User: What is the target, and where does the binder sit on it?

Expert: It is an HPr-rel-A system PqqD family peptide chaperone from Accumulibacter sp., and the binder is a nanobody. The site combines helical residues with neighboring loops. All structures and binding effects here are inferred by computation, not observed.

User: The target sequence is MGDAAREENLCVSRAAASSGLLWRSWEDDLYIVHQASSAETHVFNGPTAAILRLLDDRPLALDNLKTHVEEALGAQRGDLAEADFYFAVHRLDELGLIECVQAADDVR
The starting nanobody is EVQLVESGGGVVQPGGSLRLSCVASRISVSRSIMAWYRQTPGNQRDWLATIYSSGKLDYADSVKGRFTVSRDNAKNTVYLQMNSLRPEDTALYYCRDSGKGYWGQGTLVTVSS

Computed backbone of the complex, before any changes:
């Protein structure tokens, strides 16, 4: 993960493997997501799915991403537990669906 | 059921202007993260701009300075003002709720002499 100073400058983007995902909503904010490139199927909760959907637009600064996810879910700032947010980021990174890189400049 | 309905597409000459509208139902644009995309045949959809619920705006480099996003919360509508249009701006334009993943049906813009 790198040292703490570098983590504060991280930018999160969609990885190439996350193109062409097939989505199906399932009751109560669950999403079935099929990754054709690996033939794997995943089940994601609302926060995890929101991360992927927001990153369709553009890469986002990790420092801002949690707030954007809360906004997307209609939650107040701070409502999403920090541990749950970072668990979702970590899982998406482990699956190769996102990548975290050192931010260059004006990342939102 | 959430619906996003784009309108305002049409044929316009190079250098012209056009304003697209996206009327939302069953979501509030003022509390949503809304985006505009466009797509040409055989290509993936290209992100153009995002308006956050705070009103903060973000644009792709390719349209910055020519396109402007705004919204009218009373009409539950997001707009894309397109100026200085070029033939390469010809595309199907989509409105999206970026947080929840909803898409509109698209409106066609053709820029040709």
């Amino acid at each position: 993960m790198g040292d703490a100073a570098r983590e504060e400058n991280l930018c999160v983007s969609r990885a190439a493997a996350s193109s062409g995902l097939l989505w199906r909503s399932w009751e109560d904010d669950l999403y079935i997501v099929h990754q054709a490139s690996s033939a794997e199927t995943h089940v994601f909760n609302g926060p995890t799915a929101a991360i992927l959907r927001l990153l369709d637009d553009r890469p986002l600064a990790l420092d801002n991403l949690k707030t954007h996810v809360e906004e997307a879910l209609g939650a107040q700032r701070g409502d999403l537990a920090e541990a749950d947010f970072y668990f979702a980021v970590h899982r998406l990174d482990e699956l190769g669906l996102i990548e975290c890189v050192q931010a260059a400049d004006d990342v939102r | 059921e959430v619906q996003l309905v784009e309108s305002g597409g049409g044929v316009v000459q190079p250098g012209g202007s056009l304003r697209l509208s996206c009327v939302a139902s069953r979501i509030s644009v003022s509390r949503s993260i809304m985006a505009w995309y466009r797509q040409t045949p055989g290509n993936q959809r290209d992100w153009l701009a995002t308006i956050y619920s705070s009103g903060k705006l973000d644009y792709a480099d390719s349209v910055k300075g020519r396109f402007t996003v705004s919204r009218d919360n009373a009409k539950n509508t997001v707009y894309l003002q397109m100026n200085s249009l070029r033939p390469e701006d010809t595309a199907l334009y989509y409105c999206r709720d970026s947080g929840k993943g909803y898409w509109g049906q698209g409106t066609l813009v053709t820029v040709s002499s």
How do they meet?

Expert: Numbering runs sequentially along each chain, without an antibody scheme. Target D57 takes hydrogen bonds from binder Y37, T50 and S98, while binder R96 forms salt bridges with target D56 and D57. I33 in CDR1 rests against target L54, E71 and A72, and CDR2 faces target R58, H68, E71 and R108.

User: What does Y52F/S54D do in CDR2?

Expert: It is predicted to be advantageous and becomes the parent sequence. Binder Y52 packs against target H68; without the hydroxyl, F52 also reaches L60 and R108. Binder S54 only grazes target E71, and D54 has no lasting contact. Binder I33 shifts from target E71 and A72 to H68. The broader ring packing may explain the gain, but neither mutation is tested alone.

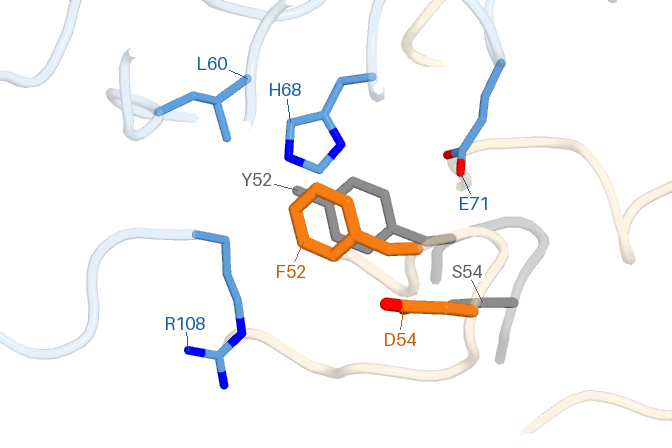
Y52F/S54D near target L60, H68, E71 and R108, with old side chains gray, new ones orange and target residues blue. The close-ups each come from a single predicted structure, whose polar contacts are dashed; the text goes by what most predictions agree on, which may be fewer bonds.

User: What about L57D/R96W/K100I?

Expert: This trial is predicted to be severely damaging, with no reliable binding arrangement. In the parent, binder L57 hydrogen-bonds through its backbone to target R108, and in CDR3, K100 bonds to the backbone of target A72. Binder R96 bonds to the target R53 backbone and pairs with D56 and D57. Tryptophan cannot balance those acids, a plausible cause among the three changes.

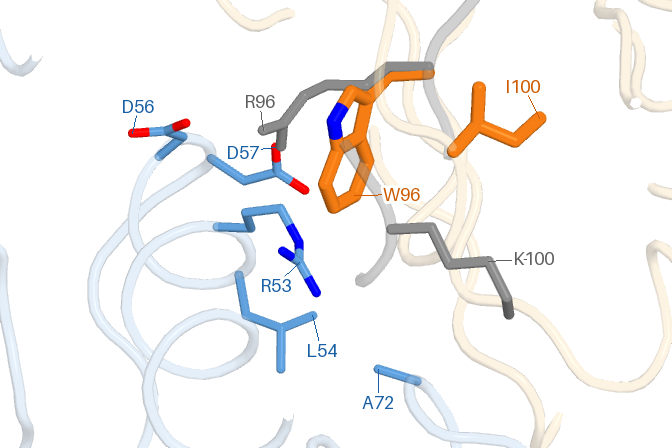
R96W/K100I overlaid on the parent's pose, with target R53, L54, D56, D57 and A72.

User: How does F52M/D58E fare?

Expert: The prediction is that it is very damaging. Binder M52 keeps target H68 and gains E71, but gives up L60 and R108. Binder E58 preserves the salt bridge to target R58 and adds a hydrogen bond to H68. However, binder T50, L57 and K100 lose their hydrogen bonds to the target, suggesting that the more flexible pair unsettles the wider interface.

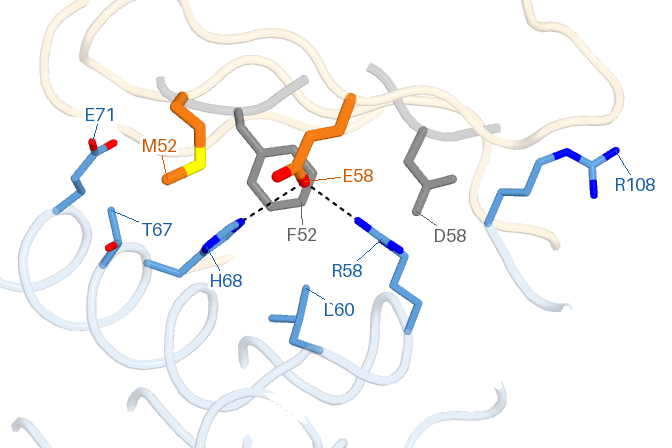
F52M/D58E with target R58, L60, T67, H68, E71 and R108.

User: And D58W on its own?

Expert: In this parent it is predicted to be highly damaging, and no dependable complex emerges. Binder D58 lies against target R58 and forms a salt bridge with it. Tryptophan removes the charge and adds bulk, either of which could be costly with these CDR2 neighbors.

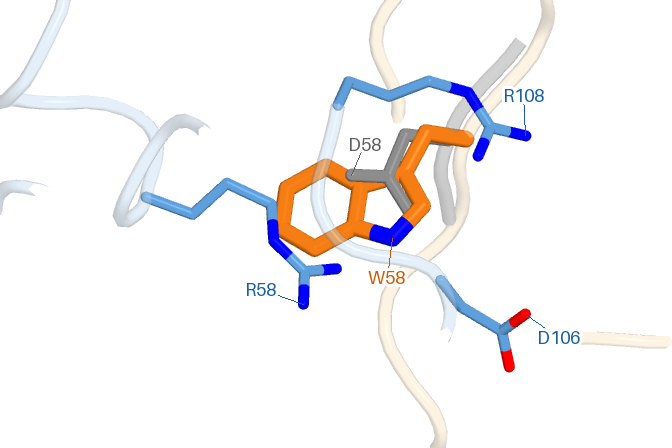
D58W overlaid on the parent's pose, with target R58, D106 and R108.

User: What happens with T50I/D58N?

Expert: A heavily damaging effect is predicted, leaving the binder's placement uncertain. Isoleucine lacks the hydroxyl that binder T50 offers target D57, and asparagine lacks the charge that binder D58 offers target R58. Both losses may contribute.

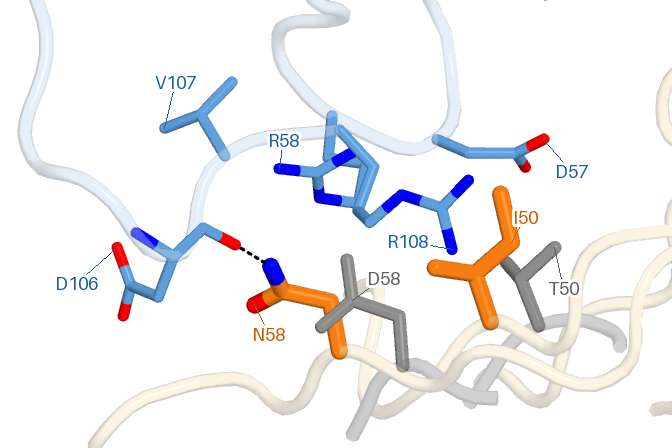
T50I/D58N with target D57, R58, D106, V107 and R108.

User: What does F52A/G55D/S98G give?

Expert: It too is predicted to be very damaging, without a trustworthy pose. Alanine removes the binder ring covering target L60, H68 and R108, and glycine removes the CDR3 hydroxyl available to target D57. Binder G55 has no stable target contact, though replacing glycine can restrict a loop. Their separate effects are unknown.

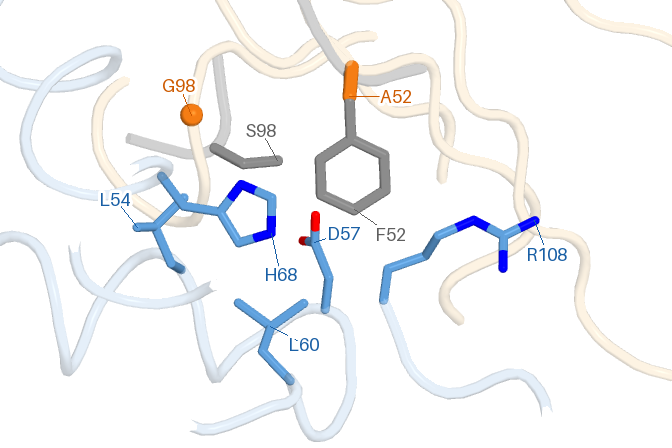
F52A/S98G overlaid on the parent's pose, with target L54, D57, L60, H68 and R108.

User: What about L57I in CDR2?

Expert: This mutation is predicted to be advantageous and is carried forward. Binder I57 keeps the backbone hydrogen bond to target R108, and neighboring binder D58 gains a salt bridge to that arginine. Isoleucine branches close to the backbone, so it may help indirectly by steadying this stretch.

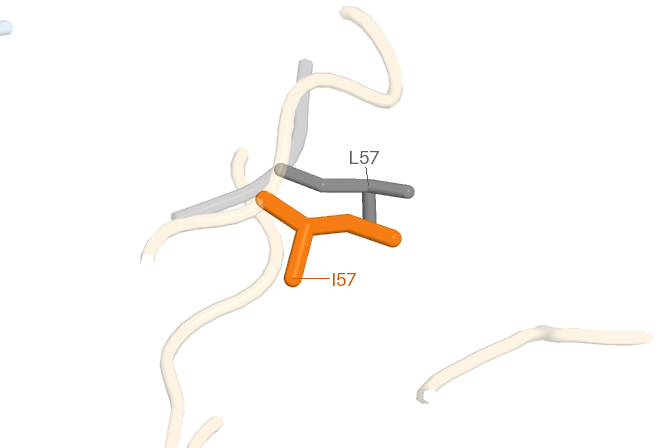
L57I, with no target residue near enough to draw.

User: How does T50P/F52L/K100T compare?

Expert: It is predicted to be severely damaging, and the complex cannot be modelled with confidence. Proline removes the hydroxyl that binder T50 directs at target D57 and may distort the strand. Leucine replaces the flat ring against target L60, H68 and R108, while threonine may not reach target A72 as binder K100 does. Any of these could matter.

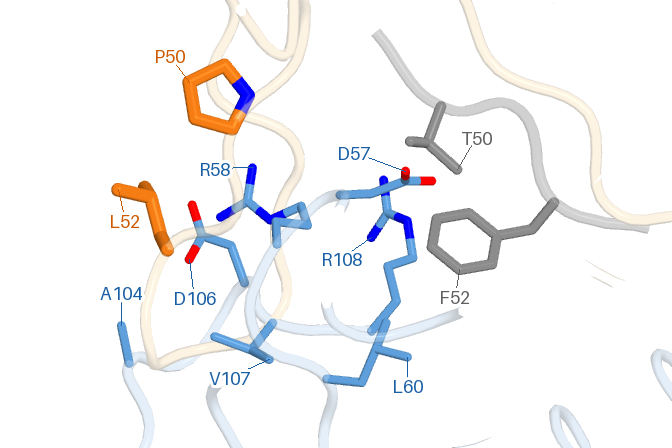
T50P/F52L overlaid on the parent's pose, with target D57, R58, L60, A104, D106, V107 and R108.

User: And R31K/D58W?

Expert: The pair is predicted to be strongly damaging, with no convincing fit. Binder R31 in CDR1 only brushes target E71, and lysine keeps its charge. Binder D58 now bridges both target R58 and R108, so its replacement is the likelier cause, consistent with the earlier D58W trial.

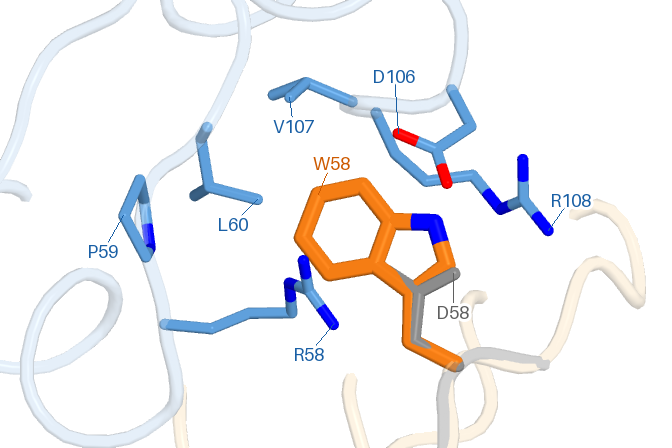
D58W overlaid on the parent's pose, with target R58, P59, L60, D106, V107 and R108.

User: What does S28I do?

Expert: It is predicted to be tolerated, with essentially no change, and the parent sequence keeps S28. Neither residue at this CDR1 position holds a contact with the target, so the added hydrophobic surface apparently has nothing to engage.

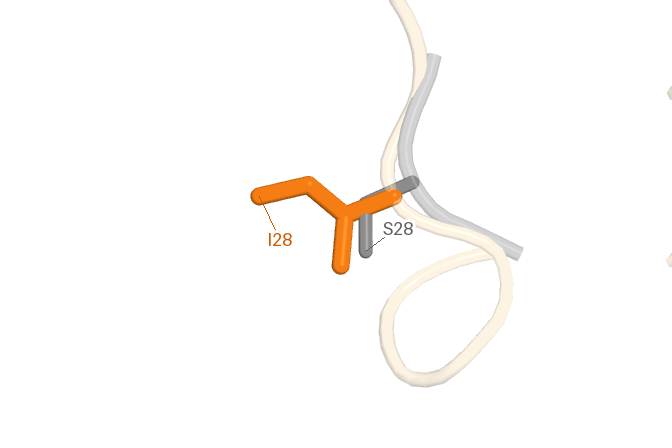
S28I, with no target residue within drawing range.

User: What about K56I/G101D?

Expert: This combination is predicted to be damaging. Binder I56 packs against target R108, as the lysine does. In CDR3, binder G101 scarcely meets target R53; D101 packs against it but brings a negative charge near target D56. That repulsion may be the cost, though K56I could also contribute.

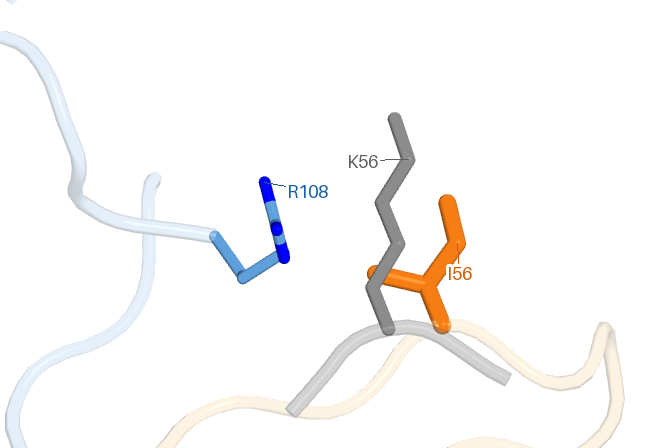
K56I beside target R108.

User: How does S53Q/I57L/S98G turn out?

Expert: It is predicted to be very damaging, with no well-defined pose. Binder S53 hydrogen-bonds to target E71, and glutamine may be too long for that spacing. I57L reverses a favorable mutation beside target R108, and S98G again removes a hydroxyl partner for target D57. The trial cannot separate these effects.

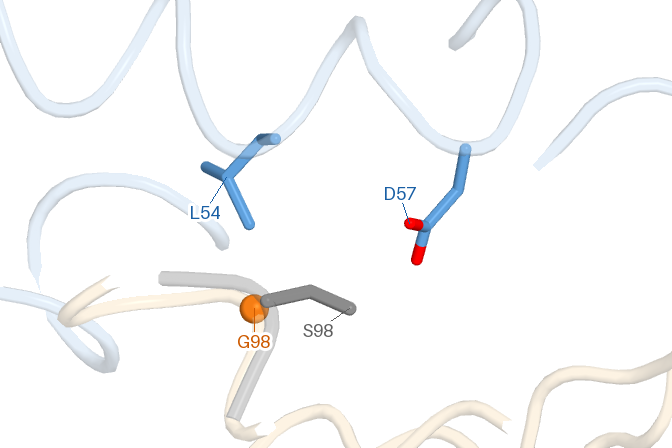
S98G overlaid on the parent's pose, with target L54 and D57.

User: What comes of F52Y/K56D/I57K?

Expert: A damaging effect is predicted. Binder D56 gains a salt bridge to target R108, but binder K57 loses the backbone bond to that arginine, and binder D58 loses its bridge to it. Binder Y52 keeps target H68 and R108 but not L60. The new charge pair seems insufficient to offset these losses.

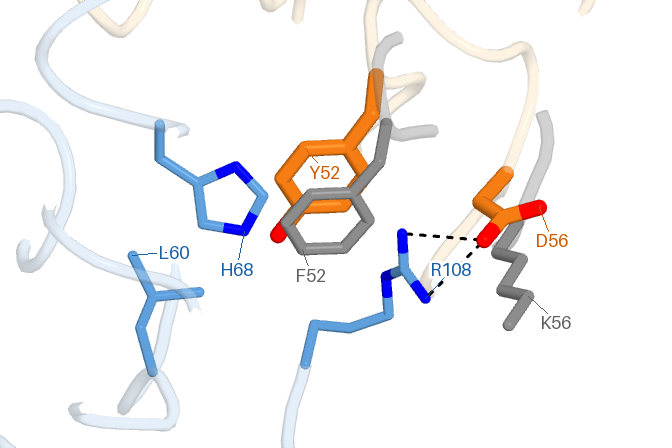
F52Y/K56D with target L60, H68 and R108.

User: And F52Y/K56E/D58W?

Expert: Together they are predicted to be advantageous, giving a new parent sequence. Binder Y52 leaves target L60 and R108, keeps H68, and both packs against and hydrogen-bonds to R58. Binder E56 replaces lysine's packing on target R108 with a salt bridge. Binder W58 gives up the aspartate's salt bridges but lies against both arginines, whose flat, charged ends suit aromatic rings.

D58W fares poorly beside binder F52 and K56, so context matters. Plausibly Y52 and E56 take over its polar duties, though no trial isolates either.

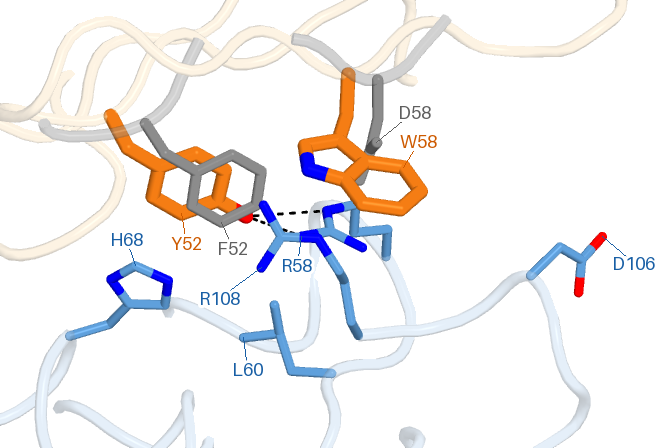
F52Y/D58W with target R58, L60, H68, D106 and R108.

User: What does Y52W do?

Expert: It is predicted to be severely damaging, leaving no credible pose. Binder Y52 fits against target R58 and H68 and hydrogen-bonds to R58. Tryptophan lacks its hydroxyl and may be too wide beside binder W58.

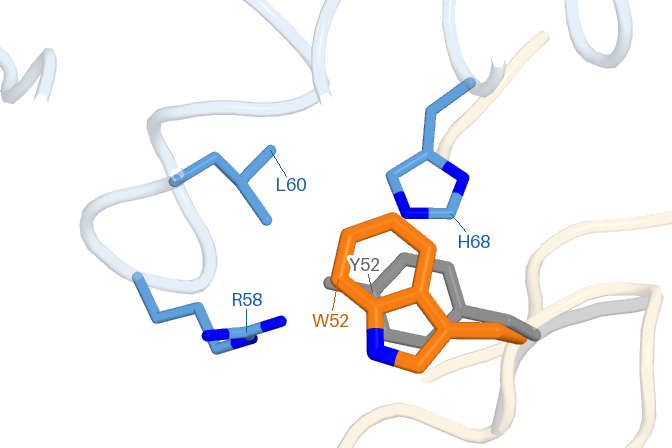
Y52W overlaid on the parent's pose, with target R58, L60 and H68.

User: And W58Y?

Expert: This is predicted to be tolerated, performing about equally, so W58 stays. Binder Y58 still packs against target R58 and hydrogen-bonds to R108. Binder Y52 loses its packing on target R58, and E56 loses its salt bridge to R108. The gains and losses appear to balance.

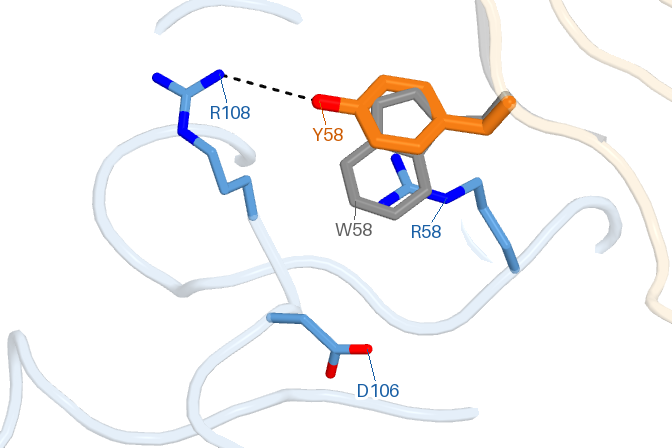
W58Y with target R58, D106 and R108.

User: Which design is best overall?

Expert: The one from the F52Y/K56E/D58W trial, which differs from the start by S54D/K56E/L57I/D58W. It is predicted to be far better than the start, with a confidently modelled interface.

Its sequence is EVQLVESGGGVVQPGGSLRLSCVASRISVSRSIMAWYRQTPGNQRDWLATIYSDGEIWYADSVKGRFTVSRDNAKNTVYLQMNSLRPEDTALYYCRDSGKGYWGQGTLVTVSS

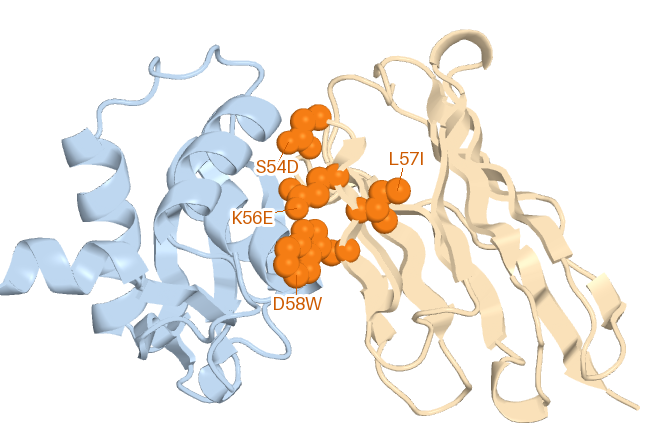
The final complex, with the target pale blue, the binder pale orange and side chains that differ from the start as orange spheres.

User: What does this target want from a binder?

Expert: The predictions favor a polar core around target D56 and D57: a positive R96, with hydroxyls at binder Y37, T50 and S98. Binder S53 bonds to target E71, and G99 and K100 to target R53 and A72. Binder I33 supplies hydrophobic packing on target L54 and H68, and W47 on D57 and R58. These positions are either unmutated or changed only in combinations, so their individual importance is inferred.

In CDR2, the predictions favor phenylalanine or tyrosine at 52 and isoleucine at 57. Target R58 and R108 suit either aspartate at binder 58, or tryptophan or tyrosine there when accompanied by Y52 and E56. The predictions argue against tryptophan at 52 in that setting, and against D58W beside F52 and K56. More tentatively, they discourage nonaromatic residues at 52, an acid at binder 101, and removing the partners of target D57.